# Side-chain preferences of a minibinder against a fungal AAA+ ATPase domain-containing protein

The starting design is a 73-residue minibinder that sets a helix and part of a β-sheet against its target, an AAA+ ATPase domain-containing protein from leotiomyceta. All structures and binding outcomes here are computed, not measured.

Target sequence: MESALAPAPSSTPKPLPIIHLNGFPGTGKLTIARALQQQIGACCRLVHNHLLINPADAVLHRSEAGYQDLRRAIRGAIFASLAHSPASHRFAYVFTDFQSTDSIGSAVCAEYLAAARARGAALVSVVVHCDEATNLARLQAGDREAHHKIIDPDLLLMFRRGTQIHRFDEPGVMSLDIDVANLSAVEAAKGILEHLLRVCPELEDEITVAKDC

Starting design: MKRTIKFKQKDFKFKIEVKDGKAIVERLDPATGEVLQKSFLDKKAAKSFLKVVMEYADNGLLDGFKETEEDDD

A model of the two together, with the target as the first chain:
């Protein structure tokens, strides 16, 4: 793309991207997102999944009627702010998530896309994945000694094998699939940042200003 | 205090009993209710497994998710 040669077409800066970091539990999403935030710097804010879940959990238990409606309402308020509050437009937002291809997961992912479009910003989809053996090892907290009970591997694998991670196929979504089985969180975040700099020139400009480089 | 968590995931029913941070996990035959598999989890393993279960539940991926607490008598 020829974006490096073109000046901005107007004096109004393009809003910075929404970054959706999606994957199974135990792939290191939060640790990667924190490393990414540190690498991007002051123009990046992290909205990890529990920041969206915990307010709902304080009001309703997961088994109570209306729980998913409350979850949706909380996301809706955040997304309206990302779309319409100019103060938010100068920050890139990294969301960590676990959404699958089912009707609920697809609807949540459509909310992210609608928010990015209303904001006039890019949606950057990052799917973090690793093989089953690595995922299992990370979920079991790296226990080196087998002197105490561990989770039956078949139980964990049943959940994963019954689920397909959502991937965006809509035009204009800038996607990255990243296999993190042999990457540290810092290395994975570096790969994500390299992708972001390629697809979001507006972010590169803001990082340069923030770093005084 | 004892927490009991029940749900379906794909072809199986699950019952998880949490007491003193430890867990008993049962995979059940959906037709008969009989225990097909039973696992005992220490505090560390229970914390890790329950975190996974709650992430799936939070996203609506566990059918019939129910969580109850019982007073010990």
């Amino acid at each position: 793309m020829e974006s490096a040669l073109a000046p901005a077409p107007s004096s109004t800066p393009k809003p910075l991207p929404i970054i959706h970091l999606n994957g199974f539990p135990g792939t290191g999403k939060l640790t990667i997102a924190r490393a990414l935030q540190q690498q991007i710097g002051a123009c990046c804010r992290l909205v990890h999944n529990h920041l969206l879940i915990n307010p709902a959990d304080a009001v309703l238990h997961r088994s109570e009627a209306g729980y998913q409606d409350l979850r949706r309402a909380i996301r809706g308020a955040i997304f309206a702010s990302l779309a319409h509050s100019p103060a938010s437009h100068r920050f890139a937002y990294v969301f960590t998530d676990f959404q699958s291809t089912d009707s609920i997961g697809s609807a949540v992912c459509a909310e992210y896309l609608a928010a990015a479009r209303a904001r006039g910003a890019a949606l950057v989809s990052v799917v973090v994945h690793c093989d089953e053996a690595t995922n299992l090892a990370r979920l079991q907290a790296g226990d080196r000694e087998a002197h105490h009970k561990i989770i039956d591997p078949d139980l964990l694998l049943m959940f994963r094998r019954g689920t397909q991670i959502h991937r965006f196929d809509e035009p204009g979504v800038m996607s990255l699939d990243i296999d993190v089985a042999n990457l540290s969180a810092v290395e994975a975040a570096k790969g994500i940042l390299e992708h972001l700099l390629r697809v979001c020139p507006e972010l590169e400009d803001e990082i340069t200003v923030a770093k005084d480089c | 205090m004892k927490r009991t968590i029940k749900f379906k995931q794909k072809d199986f029913k699950f019952k998880i009993e949490v007491k003193d941070g430890k867990a008993i996990v049962e995979r059940l035959d959906p037709a008969t209710g009989e225990v097909l598999q039973k696992s005992f989890l220490d505090k560390k393993a229970a914390k890790s497994f329950l975190k996974v279960v709650m992430e799936y539940a939070d996203n609506g991926l566990l059918d019939g998710f129910k969580e109850t607490e019982e007073d010990d008598d």

The binder's sheet lies against the target helix bearing Leu155, Met158 and Phe159. The binder's helix runs from the target's Ile151 and Leu139, past Pro25 and Phe98, to a polar patch around Arg62. Each step mutates the best design so far and is compared with it.

## 1. Lys66→Gln/Glu67→Thr

Introducing Lys66→Gln/Glu67→Thr leaves the predicted grip on the target about the same. Both original residues, in the binder's fifth strand, only graze the target's Ser63. The variant cannot be placed reliably, so its contacts are unknown, and the starting design is retained.

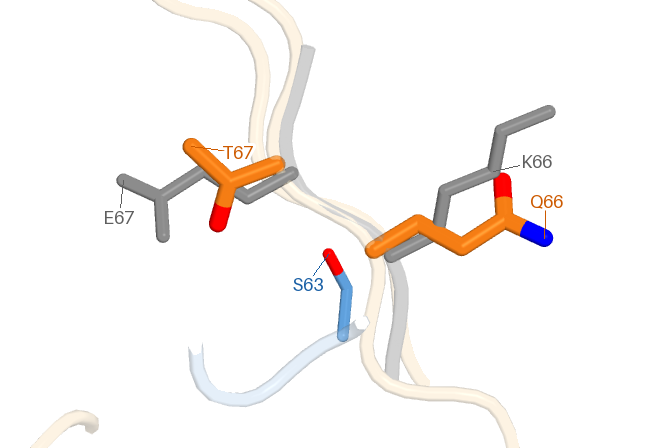
Lys66→Gln/Glu67→Thr near the target's Ser63, with old side chains in gray, new ones in orange and target residues in blue. Here and below, any dashes link polar atoms that lie close in one sampled model; the description keeps to bonds found in a majority of the models.

## 2. Arg27→Leu/Tyr56→Gln

The modelled interaction suffers with Arg27→Leu/Tyr56→Gln. Arg27, in the third strand, rests against the target's Met158. The helical Tyr56 sits among the target's Pro25, Phe98, Phe159 and Thr163 and hydrogen-bonds to the backbone of Phe159 and Arg160. Losing this ring is a plausible cause, but the variant's placement is uncertain and the mutations are not separated. Both are dropped.

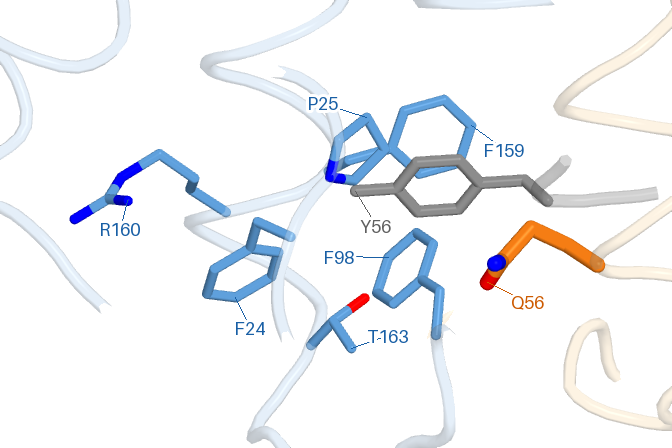
Tyr56→Gln among the target's Phe24, Pro25, Phe98, Phe159, Arg160 and Thr163.

## 3. Gln9→Phe

With Gln9→Phe in place, predicted binding is stronger. This first-strand residue already touches the target's Phe159, and the ring extends the contact to Gly162. Glycine has no side chain, so it probably leaves a flat surface for the ring to cover. The binder's Tyr56 gains a hydrogen bond to the target's Thr163, although the target's Pro25 and Gln99 lose contacts. Phe9 is carried forward.

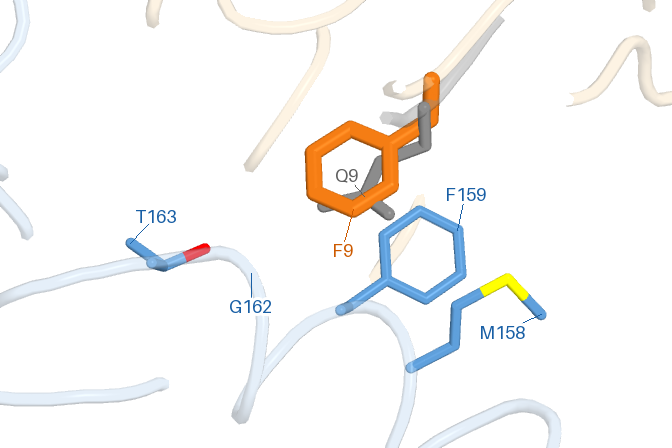
Gln9→Phe beside the target's Met158, Phe159, Gly162 and Thr163.

## 4. Phe9→Leu

The Phe9→Leu variant is predicted to be an impaired binder. Leucine keeps the contact with the target's Phe159 but no longer reaches Gly162, suggesting that hydrophobicity alone is insufficient here. Phe9 stays.

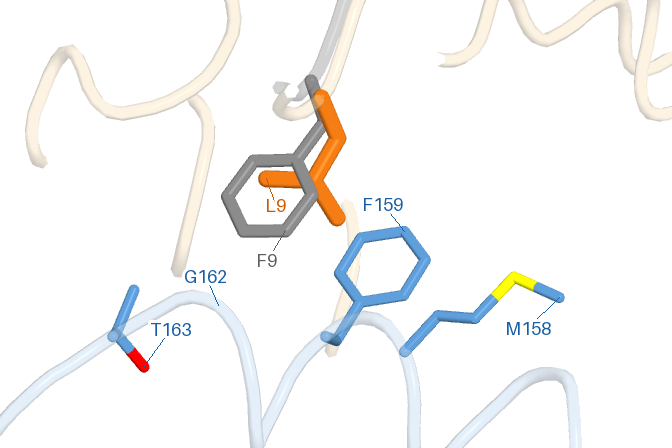
Phe9→Leu beside the target's Met158, Phe159, Gly162 and Thr163.

## 5. Glu55→Arg

The computed affinity of Glu55→Arg comes out even with the best design so far. In the binder's helix, arginine preserves glutamate's contact with the target's Pro25, reaches Phe98 and hydrogen-bonds to His50. It also brings positive charge near the target's Lys29, which may offset those gains. Glu55 is retained.

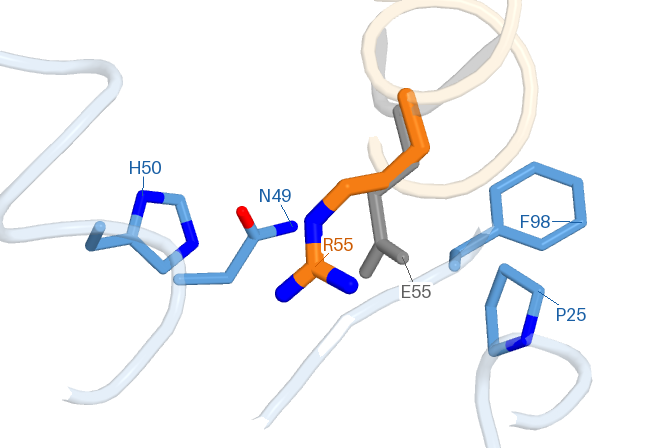
Glu55→Arg near the target's Pro25, Asn49, His50 and Phe98.

## 6. Tyr56→Pro

Introducing Tyr56→Pro greatly loosens the predicted grip. Tyrosine lies against the target's Phe98 and Phe159 and hydrogen-bonds to Thr163 and the Phe159 backbone. Proline offers neither the aromatic ring nor the hydroxyl, and it tends to distort helices. No dependable bound arrangement emerges, so these causes cannot be distinguished. Tyr56 stays.

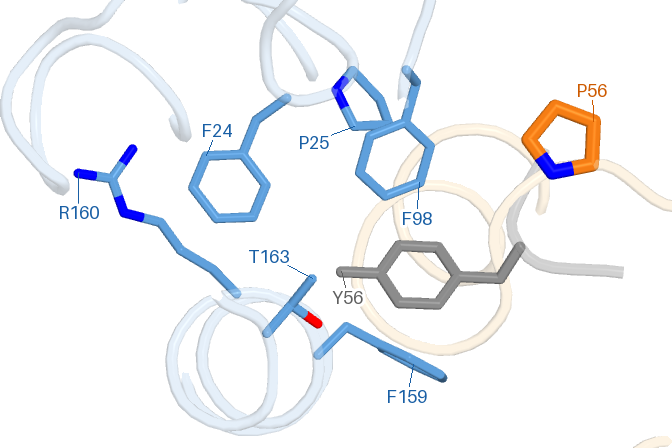
Tyr56→Pro laid onto the earlier design's pose, among the target's Phe24, Pro25, Phe98, Phe159, Arg160 and Thr163.

## 7. Phe40→Ser/Lys44→Glu

The modelled interaction benefits from Phe40→Ser/Lys44→Glu. Position 40, in the fourth strand, makes no consistent target contact in either form. In the helix, Lys44 only brushes the target's Gln140, Ala141 and Arg144, whereas Glu44 settles against Arg144. An acid should suit that positive neighbour better than lysine, but neither mutation is tested alone, so the credit belongs to the pair. Both are carried forward.

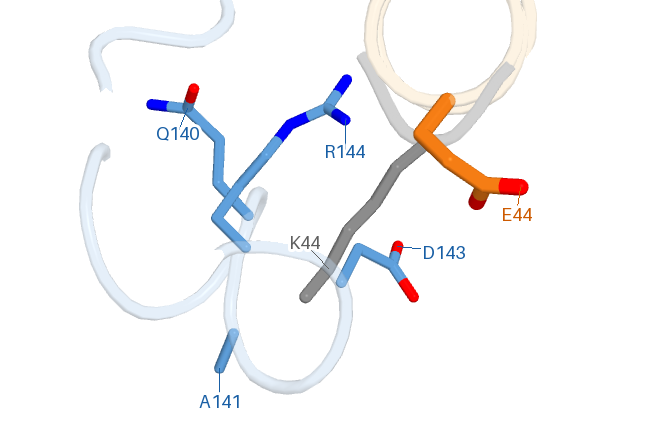
Lys44→Glu near the target's Gln140, Ala141, Asp143 and Arg144.

## 8. Leu61→Lys

With Leu61→Lys in place, predicted binding is about the same. Leucine, in the loop after the binder's helix, lies against the target's Phe98 and Asp102. Lysine keeps the Phe98 contact, hydrogen-bonds to Ser100 and forms a salt bridge with Asp102. Such polar pairings may only repay the cost of displacing water. Leu61 is retained.

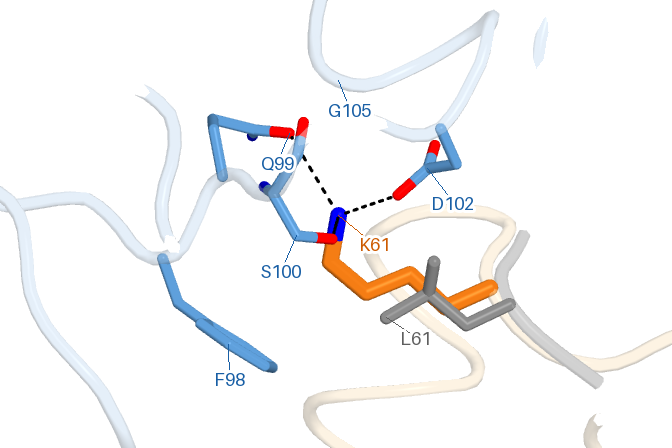
Leu61→Lys near the target's Phe98, Gln99, Ser100, Asp102 and Gly105.

## 9. Phe9→Gln

The Phe9→Gln reversion is predicted to be a severely impaired binder. Glutamine touches the target's Phe159 and hydrogen-bonds to its backbone, but gives up Gly162. The binder's Tyr56 also loses its bond to the target's Thr163, while gaining one to the Arg160 backbone. The added hydrogen bonds apparently cannot replace the ring, and Phe9 stays.

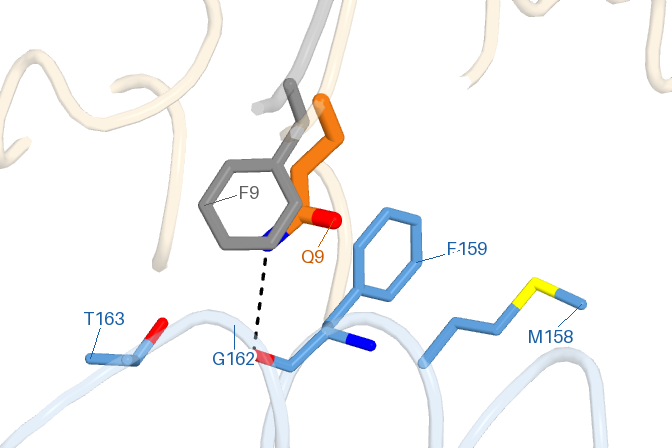
Phe9→Gln beside the target's Met158, Phe159, Gly162 and Thr163.

## 10. Asp58→Lys

The computed affinity of Asp58→Lys falls behind the best design so far. Aspartate, late in the binder's helix, touches the target's Ile53 and hydrogen-bonds to its Tyr67, despite lying near its Asp57. Lysine forms a salt bridge with that aspartate, but loses the tyrosine bond and approaches the target's positive Arg62. Backbone bonds to the target's Gln68 and Arg71 persist. On balance this mixed-charge patch seems to prefer the acid, which is retained.

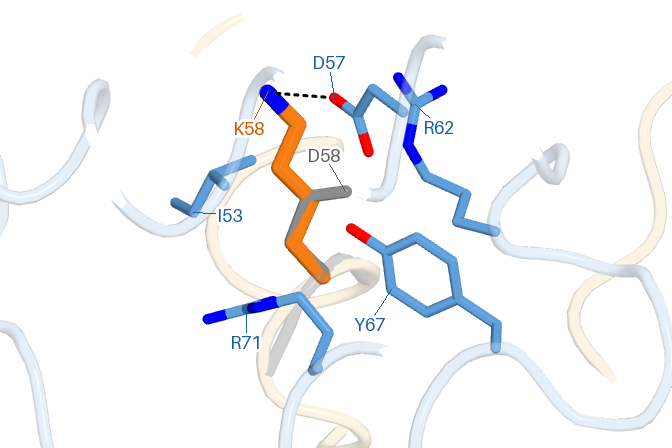
Asp58→Lys among the target's Ile53, Asp57, Arg62, Tyr67 and Arg71.

## 11. Glu67→Trp

Introducing Glu67→Trp leaves the predicted grip unchanged. Glutamate scarcely reaches the target's His61, while the larger tryptophan rests against it. This peripheral contact seems to be worth little, and the binder's Ala45 meanwhile loses touch with the target's Ile150. The mutation is not kept.

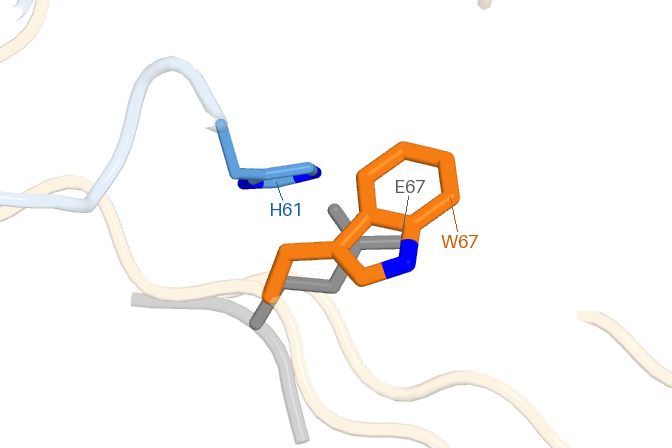
Glu67→Trp beside the target's His61.

## 12. Leu61→Asp

The modelled interaction suffers with Leu61→Asp. Aspartate hydrogen-bonds to the target's Ser100, as lysine did, but abandons Phe98 and puts negative charge beside Asp102. Leucine and lysine both reach Phe98 and avoid that repulsion, which probably explains their advantage. Leu61 stays.

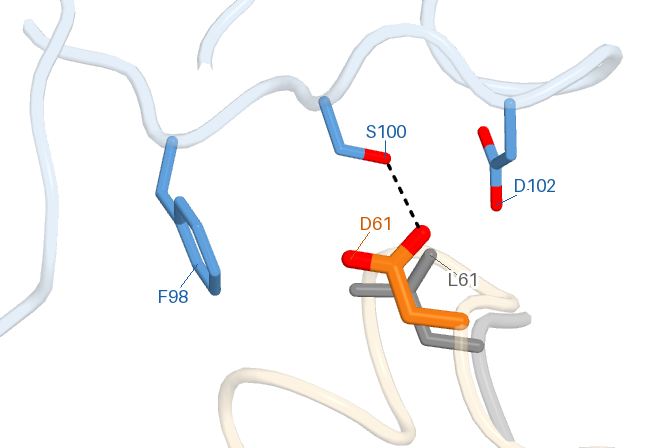
Leu61→Asp near the target's Phe98, Ser100 and Asp102.

## 13. Phe9→Tyr/Val25→Met

With Phe9→Tyr/Val25→Met in place, predicted binding is weaker. Tyrosine still covers the target's Phe159 and Gly162 and adds a hydrogen bond to the Phe159 backbone. Methionine, in the third strand, touches the target's Leu155 as valine did. However, the binder's Phe49 and Val52 lose the target's Leu156, and Tyr56 loses its bond to the target's Thr163. Extra bulk may displace the helix, but either mutation could be responsible. Neither is kept.

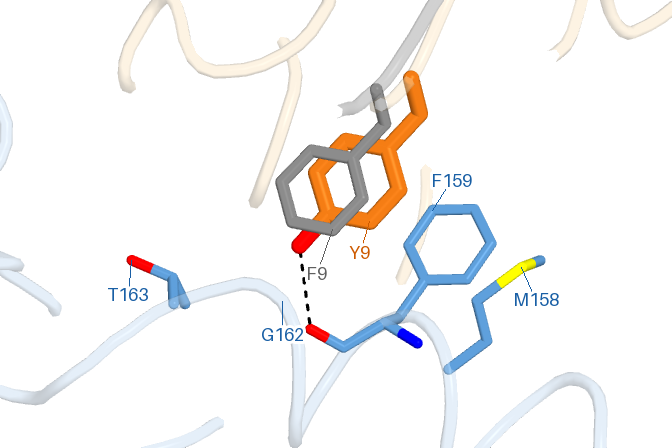
Phe9→Tyr beside the target's Met158, Phe159, Gly162 and Thr163.

## 14. Ser39→Asp

The Ser39→Asp variant is predicted to be an improved binder. Serine, in the fourth strand, only skims the target's Asp152 and Leu155. Aspartate makes firmer contact with Leu155, which the binder's Val25 relinquishes, and Tyr56 regains the target's Pro25. Yet the new charge lies near Asp152, so the contacts do not clearly explain the gain. Asp39 is carried forward.

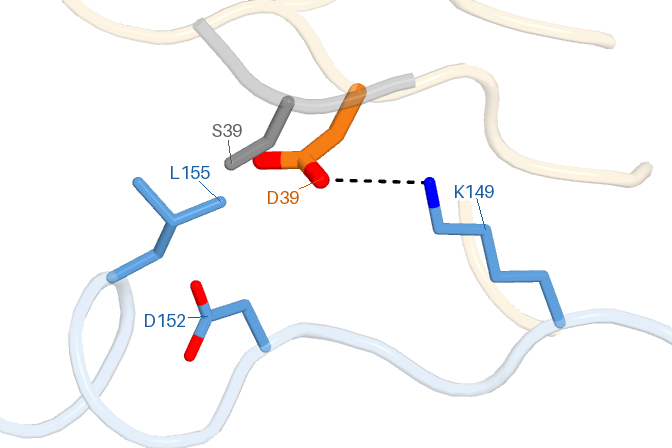
Ser39→Asp near the target's Lys149, Asp152 and Leu155.

## 15. Gln37→Glu

The computed affinity of Gln37→Glu comes out behind the best design so far. Glutamine, also in the fourth strand, hydrogen-bonds to the target's Asp152, whereas glutamate makes no lasting contact. The binder's Asp39 and Phe49 also lose the target's Leu155 and Ile151, respectively. The likely cause is that an amide can donate a hydrogen bond to aspartate, while a carboxylate is repelled. Gln37 stays.

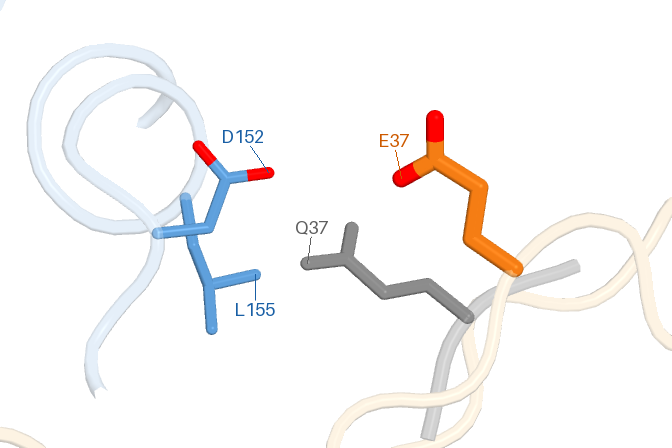
Gln37→Glu near the target's Asp152 and Leu155.

## 16. Glu67→Phe

Introducing Glu67→Phe makes no real difference to the predicted grip. Both side chains merely graze the target's Ser63, consistent with a position at the fringe of the interface. Glu67 is retained.

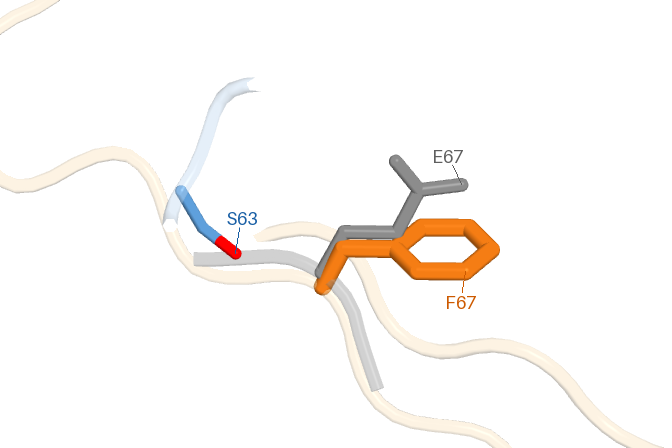
Glu67→Phe near the target's Ser63.

## The final design

The best design overall is that of step 14, carrying Gln9→Phe/Ser39→Asp/Phe40→Ser/Lys44→Glu. It is predicted to bind far better than the starting design, and its interface is modelled with confidence.

Final design: MKRTIKFKFKDFKFKIEVKDGKAIVERLDPATGEVLQKDSLDKEAAKSFLKVVMEYADNGLLDGFKETEEDDD

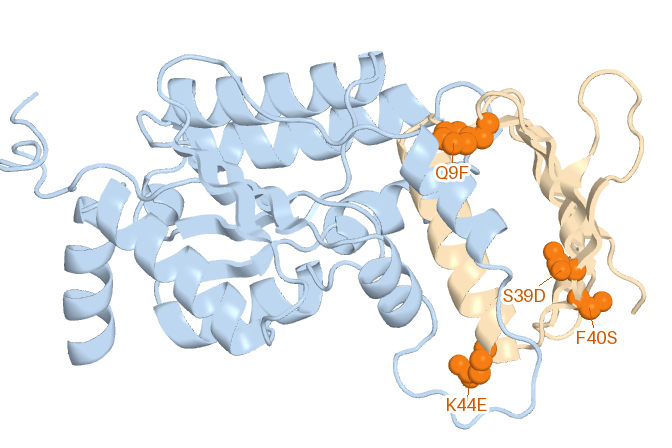
The final complex, with the target in pale blue, the binder in pale orange and side chains that differ from the start as orange spheres.

## What this target wants from a binder

The predictions favor aromatic side chains around the target's Phe159. Binder position 9 does best with phenylalanine, which also covers the target's Gly162, and Tyr56 bridges the target's Pro25, Phe98 and Phe159 while making hydrogen bonds. The binder's Phe7, Phe12, Phe14, Phe49 and Val52 complete this hydrophobic face, although they are never varied.

Around that core, the predictions favor a hydrogen-bond donor at binder position 37 for the target's Asp152, aspartate at 58 for its Tyr67 and Arg62, and leucine or lysine at 61 to reach its Phe98. Asp39 is favored for unclear reasons, and Ser40 and Glu44 only as a pair. Positions 55 and 67 tolerate the changes tried without benefiting.

The predictions argue against leucine or glutamine at binder position 9, replacing Tyr56 (above all with proline), lysine at 58, and acids at 37 or 61. A new hydrogen bond or salt bridge is not in itself enough to improve predicted binding.